# Designing a minibinder against HypC

The target was the bacterial hydrogenase isoenzymes formation protein HypC.

Target sequence: MCIAIPGKVITINNDNGIVDFNGVKREIYLFFVPEVEIGDFILVHAGCAIEIIDEEEAQKTIEALKELSMNEIY

Starting binder sequence: SPSPVEIAQSNGEVLARRTLGRIEGGELSKARARRLRRVLERILAFLEKNADPNDPEVREAKAFIREVIRRLKEVEAQ

Every complex described here was modeled, and every binding outcome is a prediction drawn from those models rather than a measurement.

1. The starting binder served as the first template. L15F put an aromatic ring in place of Leu15, which sat on the binder's first helix against target Ile50. The change was predicted to weaken binding greatly. No reliable placement of the binder emerged, so the new contacts were unknown, but a rigid ring may have fitted poorly in the space leucine occupied.

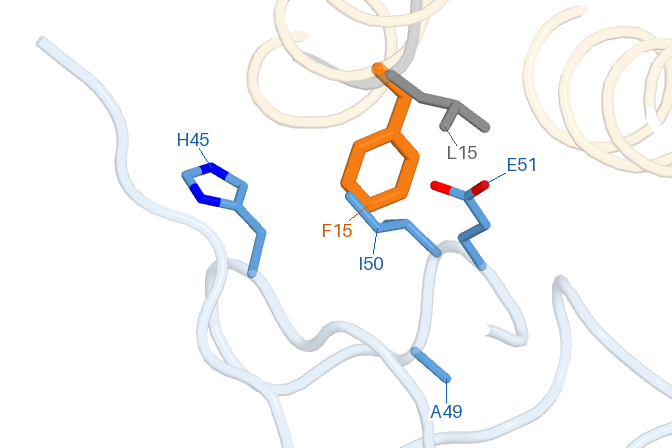
L15F laid onto the template's pose, with the old side chain in gray, the new one in orange and target His45, Ala49, Ile50 and Glu51 in blue. Here and below, any dashes link polar atoms that lie close in one sampled model; only those that persist from model to model count as bonds in the text.

2. L15W replaced the same leucine, next to target Ile50, with tryptophan. The calculation strongly disfavored it. The binder again lacked a dependable pose, and the two results together suggested that this spot had little tolerance for aromatic bulk.

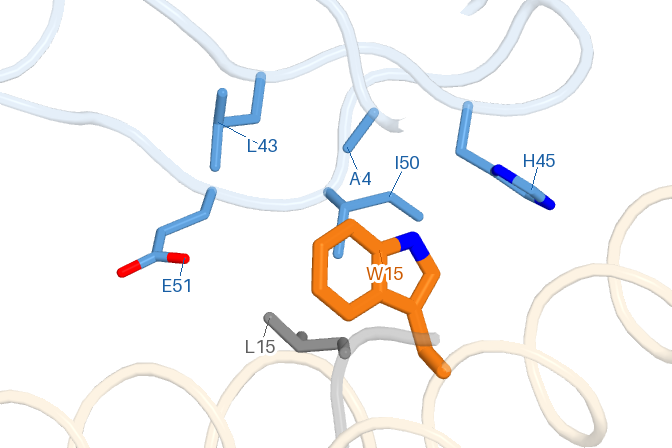
L15W with target Ala4, Leu43, His45, Ile50 and Glu51.

3. On the binder's second helix, I43G removed a side chain that rested on target Phe32. Predicted binding became much weaker, and the model could not settle on a complex. Glycine offers almost no nonpolar surface to a ring and tends to destabilize helices, so either effect could have contributed.

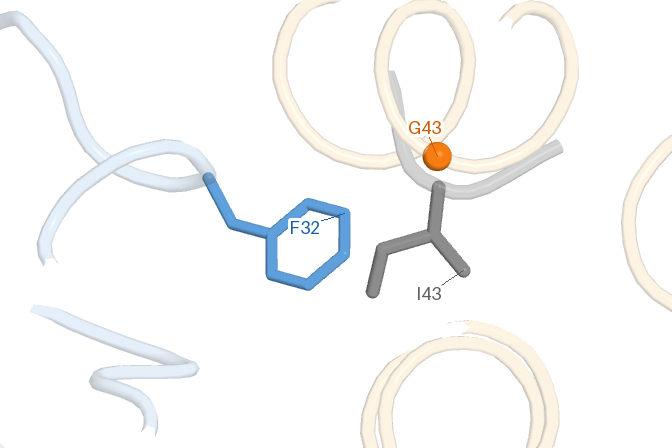
I43G beside target Phe32.

4. This design combined I7L and R32E. Ile7, on the first helix, only grazed target Ala46 and Cys48, while Arg32, on the second, formed salt bridges with target Glu51 and Glu57. The pair was heavily disfavored by the calculation and gave no trustworthy pose. Repulsion between the new glutamate and the target's acids was a plausible cause, though the changes were not tested separately.

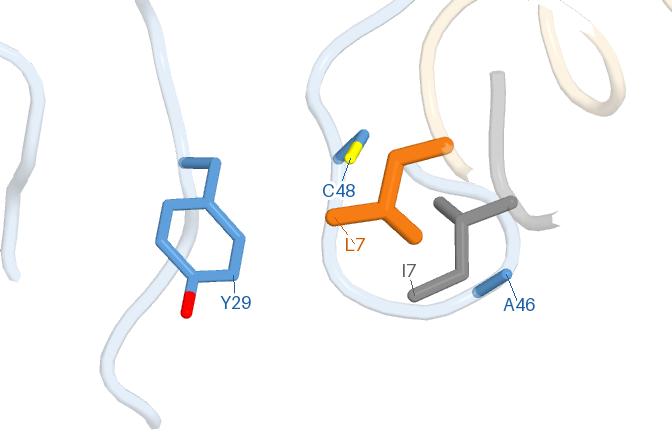
I7L with target Tyr29, Ala46 and Cys48.

5. R32P changed only the arginine that paired with target Glu51 and Glu57. It was predicted to weaken binding sharply, with the bound arrangement left uncertain. Proline cannot form salt bridges and can distort a helix, so the loss of charge may not have been the only cost.

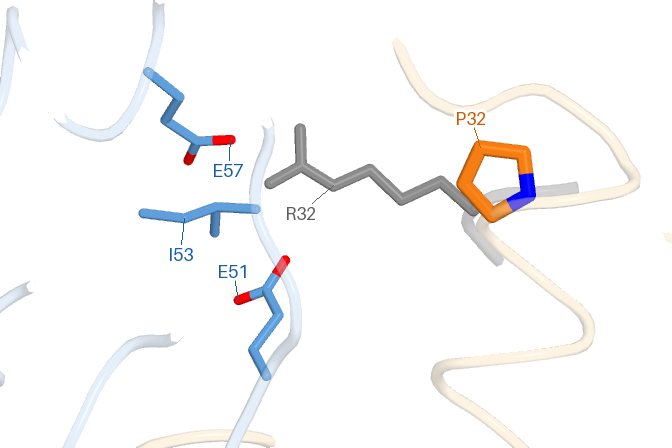
R32P with target Glu51, Ile53 and Glu57.

6. R42K and I43Y altered neighbors on the second helix. Arg42 lay against target Phe32 and Pro34, and Ile43 shared that phenylalanine. The calculation disfavored the design by a wide margin and could not position it confidently. Lysine lacks arginine's flat, hydrogen-bonding tip, and tyrosine may have crowded the target's ring, but neither change could be singled out.

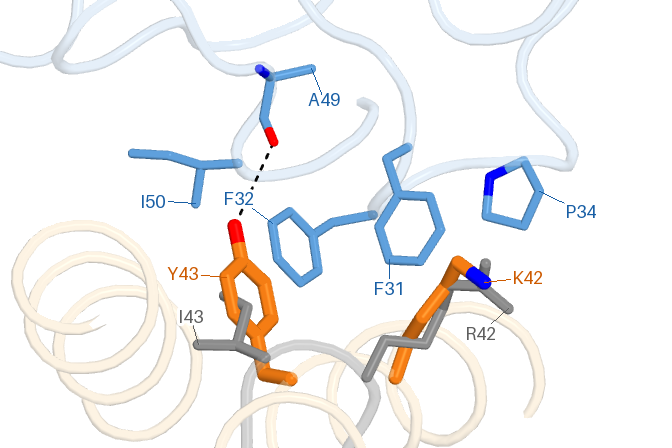
R42K and I43Y with target Phe31, Phe32, Pro34, Ala49 and Ile50.

7. V14T exchanged a methyl group for a hydroxyl on the first helix, where Val14 touched target Cys2 and His45. Binding was predicted to weaken. Thr14 hydrogen-bonded to target His45 but lost Cys2, while binder Asn11 gained contact with target Cys48. The new bond probably did not repay the loss of nonpolar contact and the cost of taking a hydroxyl out of water.

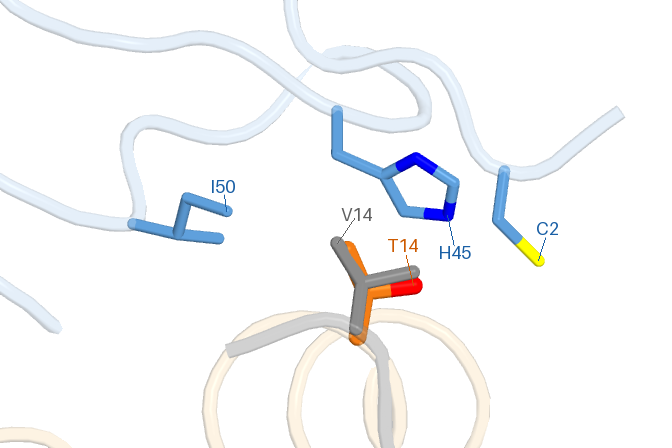
V14T with target Cys2, His45 and Ile50.

8. T19S trimmed a first-helix threonine that made no consistent contact with the target. The calculation favored this design, and it became the template. Ser19 also stayed off the target, although binder Val39 now reached target Ile50. A small shift in the binder's seating was possible, but the contacts gave no direct explanation.

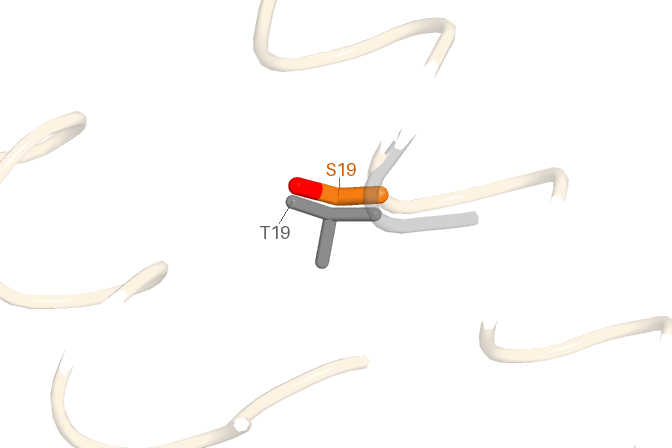
T19S, with no target residue close enough to be drawn.

9. N11D and V39A came next. In the new template, first-helix Asn11 touched target His45, Cys48 and Ile50, and second-helix Val39 touched target Phe32, Val33 and Ile50. Together the changes were predicted to weaken binding greatly, and no convincing complex formed. Burying a charge, shrinking a nonpolar side chain, or both could have been responsible.

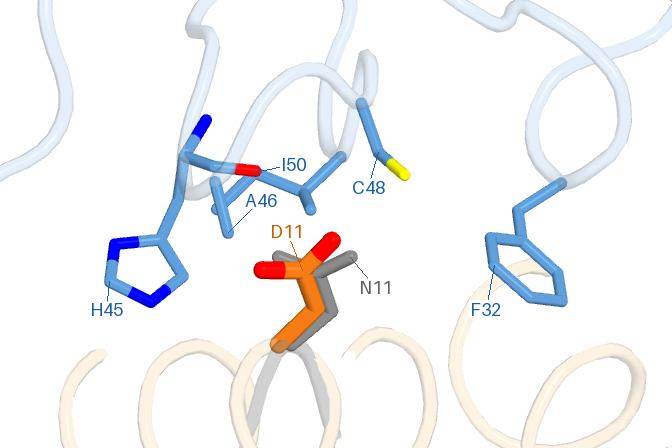
N11D laid onto the template's pose, with target Phe32, His45, Ala46, Cys48 and Ile50.

10. L15I swapped the leucine against target Ile50 for its isomer. The calculation strongly disfavored the swap. Ile15 kept that contact, but binder Val39 lost its own contact with the same residue. Along with the aromatic changes, this suggested that the position needed leucine's particular shape as well as its hydrophobicity.

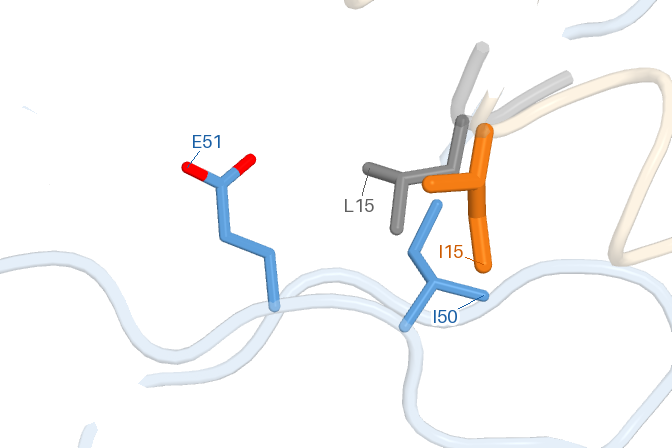
L15I with target Ile50 and Glu51.

11. I43V and F46A shortened two second-helix residues that both leaned on target Phe32. Much weaker binding was predicted. Val43 still reached the ring, but Ala46 had no lasting contact, and binder Val39 lost target Val33 and Ile50. Binder Arg42 moved its hydrogen bond from the backbone of target Phe31 to that of Phe32 and gained a salt bridge with target Glu35. These polar contacts apparently could not make up for the thinner nonpolar packing.

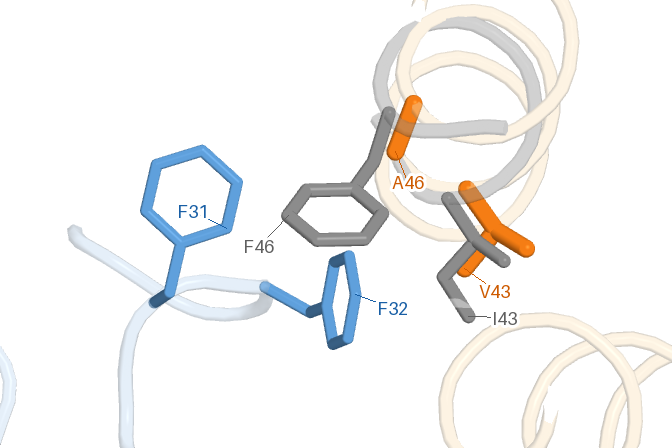
I43V and F46A with target Phe31 and Phe32.

12. R42M replaced the arginine that hydrogen-bonded to the backbone of target Phe31 and lay along Phe32 and Pro34. The calculation came out heavily against it. Met42 touched all three residues but could not donate the hydrogen bond, and binder Val39 lost target Val33. Arginine's polar tip therefore seemed to supply something that nonpolar contact alone did not.

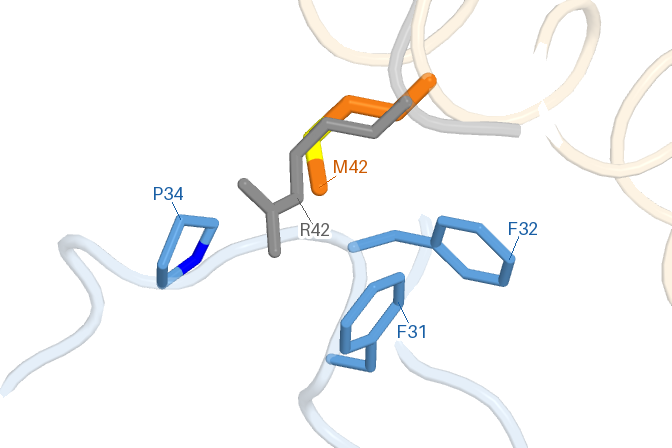
R42M with target Phe31, Phe32 and Pro34.

13. V39T introduced a hydroxyl where Val39 met target Phe32, Val33 and Ile50. It was predicted to strengthen binding and joined T19S in the template. Thr39 touched only target Phe32, and binder Asn11 lost target His45. Binder Arg42 gave up its bond to target Phe31 and formed a salt bridge with target Glu35. That bridge may have helped, but it had also appeared in design 11, so the contacts did not clearly explain the gain.

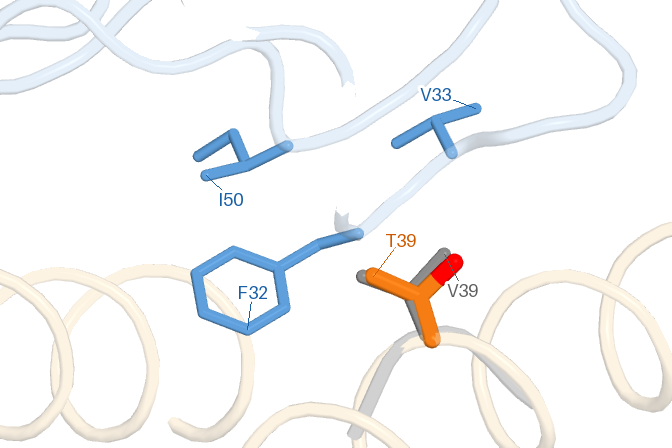
V39T with target Phe32, Val33 and Ile50.

14. N11A was paired with K62L. Asn11 now touched target Cys48 and Ile50, while Lys62, on the third helix, had no regular target partner. The design was favored by the calculation, and both changes entered the template. Ala11 kept only target Cys48, and Leu62 remained outside the interface. Alanine suits helices and is easier to bury than asparagine, but an indirect benefit from Leu62 was also possible.

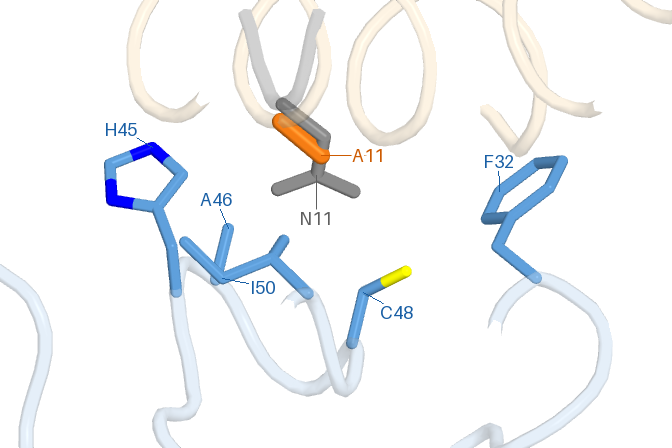
N11A with target Phe32, His45, Ala46, Cys48 and Ile50.

15. F46Y added a hydroxyl to the binder ring that met target Phe32. Predicted binding was essentially unchanged, and the template kept phenylalanine. Tyr46 made the same contact, suggesting that the ring did the work and the hydroxyl was simply tolerated.

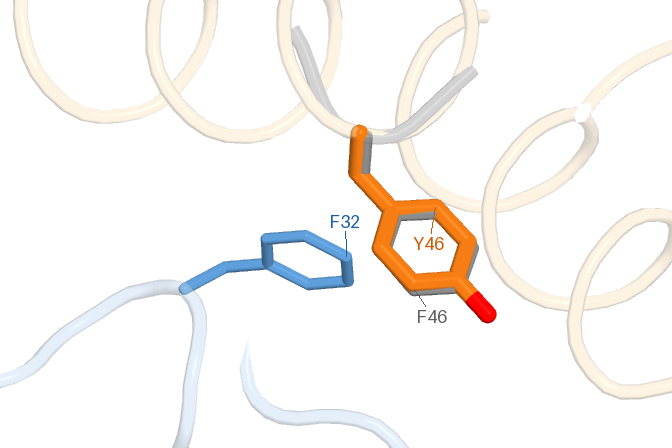
F46Y beside target Phe32.

16. A11M lengthened the small side chain next to target Cys48. The calculation disfavored it. Met11 reached target Phe32, His45, Cys48 and Ile50, and binder Arg18 gained a salt bridge with target Glu51. Crowding, or the cost of immobilizing a flexible side chain, may have outweighed the added contacts.

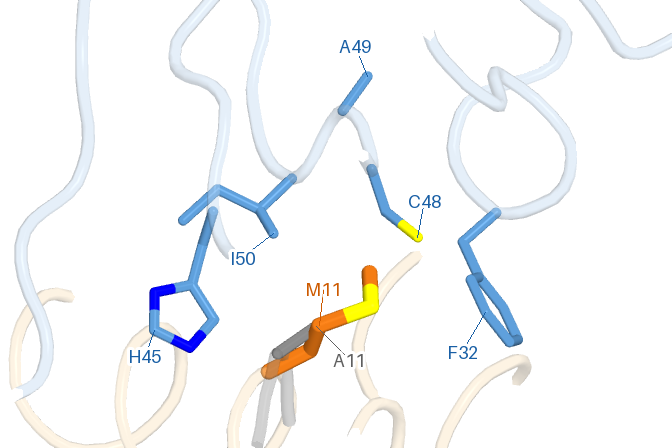
A11M with target Phe32, His45, Cys48, Ala49 and Ile50.

17. V14Q and L15M changed the valine against target Cys2 and His45 and the leucine against target Ile50. The combination was predicted to weaken binding greatly. Those contacts all survived, and Gln14 added a hydrogen bond to the backbone of target Cys2, so the contacts alone did not explain the loss. Earlier designs hinted that both polarity at position 14 and a new shape at position 15 could be costly.

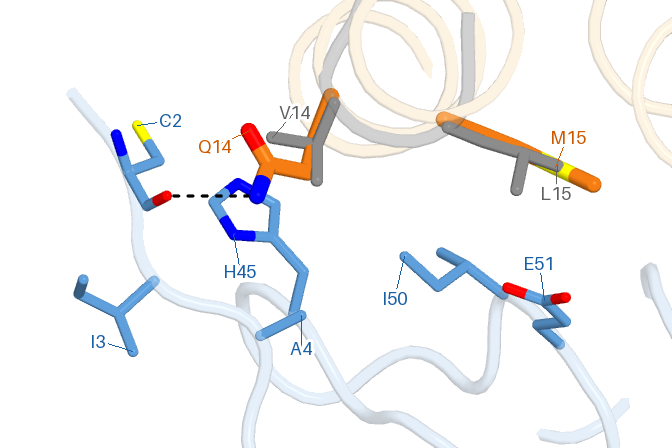
V14Q and L15M with target Cys2, Ile3, Ala4, His45, Ile50 and Glu51.

The best overall was design 14, which carried N11A, T19S, V39T and K62L. Its interface was modeled with confidence, and it was predicted to bind far more strongly than the starting binder.

Final binder sequence: SPSPVEIAQSAGEVLARRSLGRIEGGELSKARARRLRRTLERILAFLEKNADPNDPEVREALAFIREVIRRLKEVEAQ

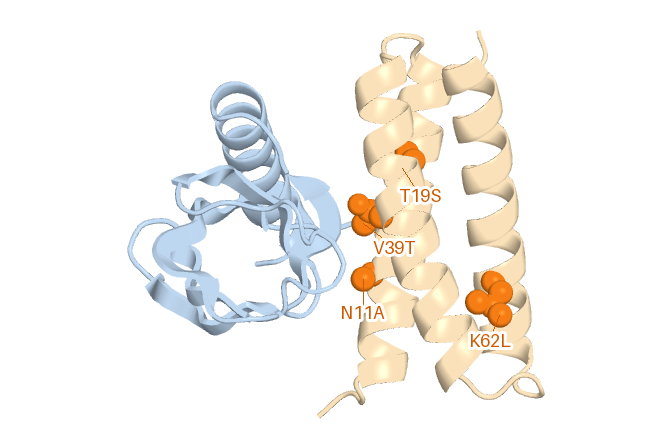
The final complex, with the target in pale blue, the binder in pale orange and side chains that differ from the start as orange spheres.

The predictions favored a binder that surrounded target Phe32, here with Ala8, Thr39, Arg42, Ile43 and Phe46. Binder position 39 did better with threonine than valine, position 43 did best with isoleucine, and position 46 accepted phenylalanine or tyrosine. Arginine was preferred at position 42, where it again hydrogen-bonded to the backbone of target Phe31 in the final model.

On the first helix, the calculation favored a small residue at position 11 beside target Cys48, nonpolar valine at 14 against target Cys2 and His45, and specifically leucine at 15 against target Ile50. Binder Ser10 hydrogen-bonded to target His45, and binder Arg22 and Arg32 supplied positive charge opposite target Glu51 and Glu57, although of these three only Arg32 was varied. The changes to avoid, according to the predictions, were reshaping Leu15, cutting back the side chains at positions 43 and 46, giving up Arg32 or Arg42, and trading a well-fitted nonpolar contact at position 14 for an extra hydrogen bond.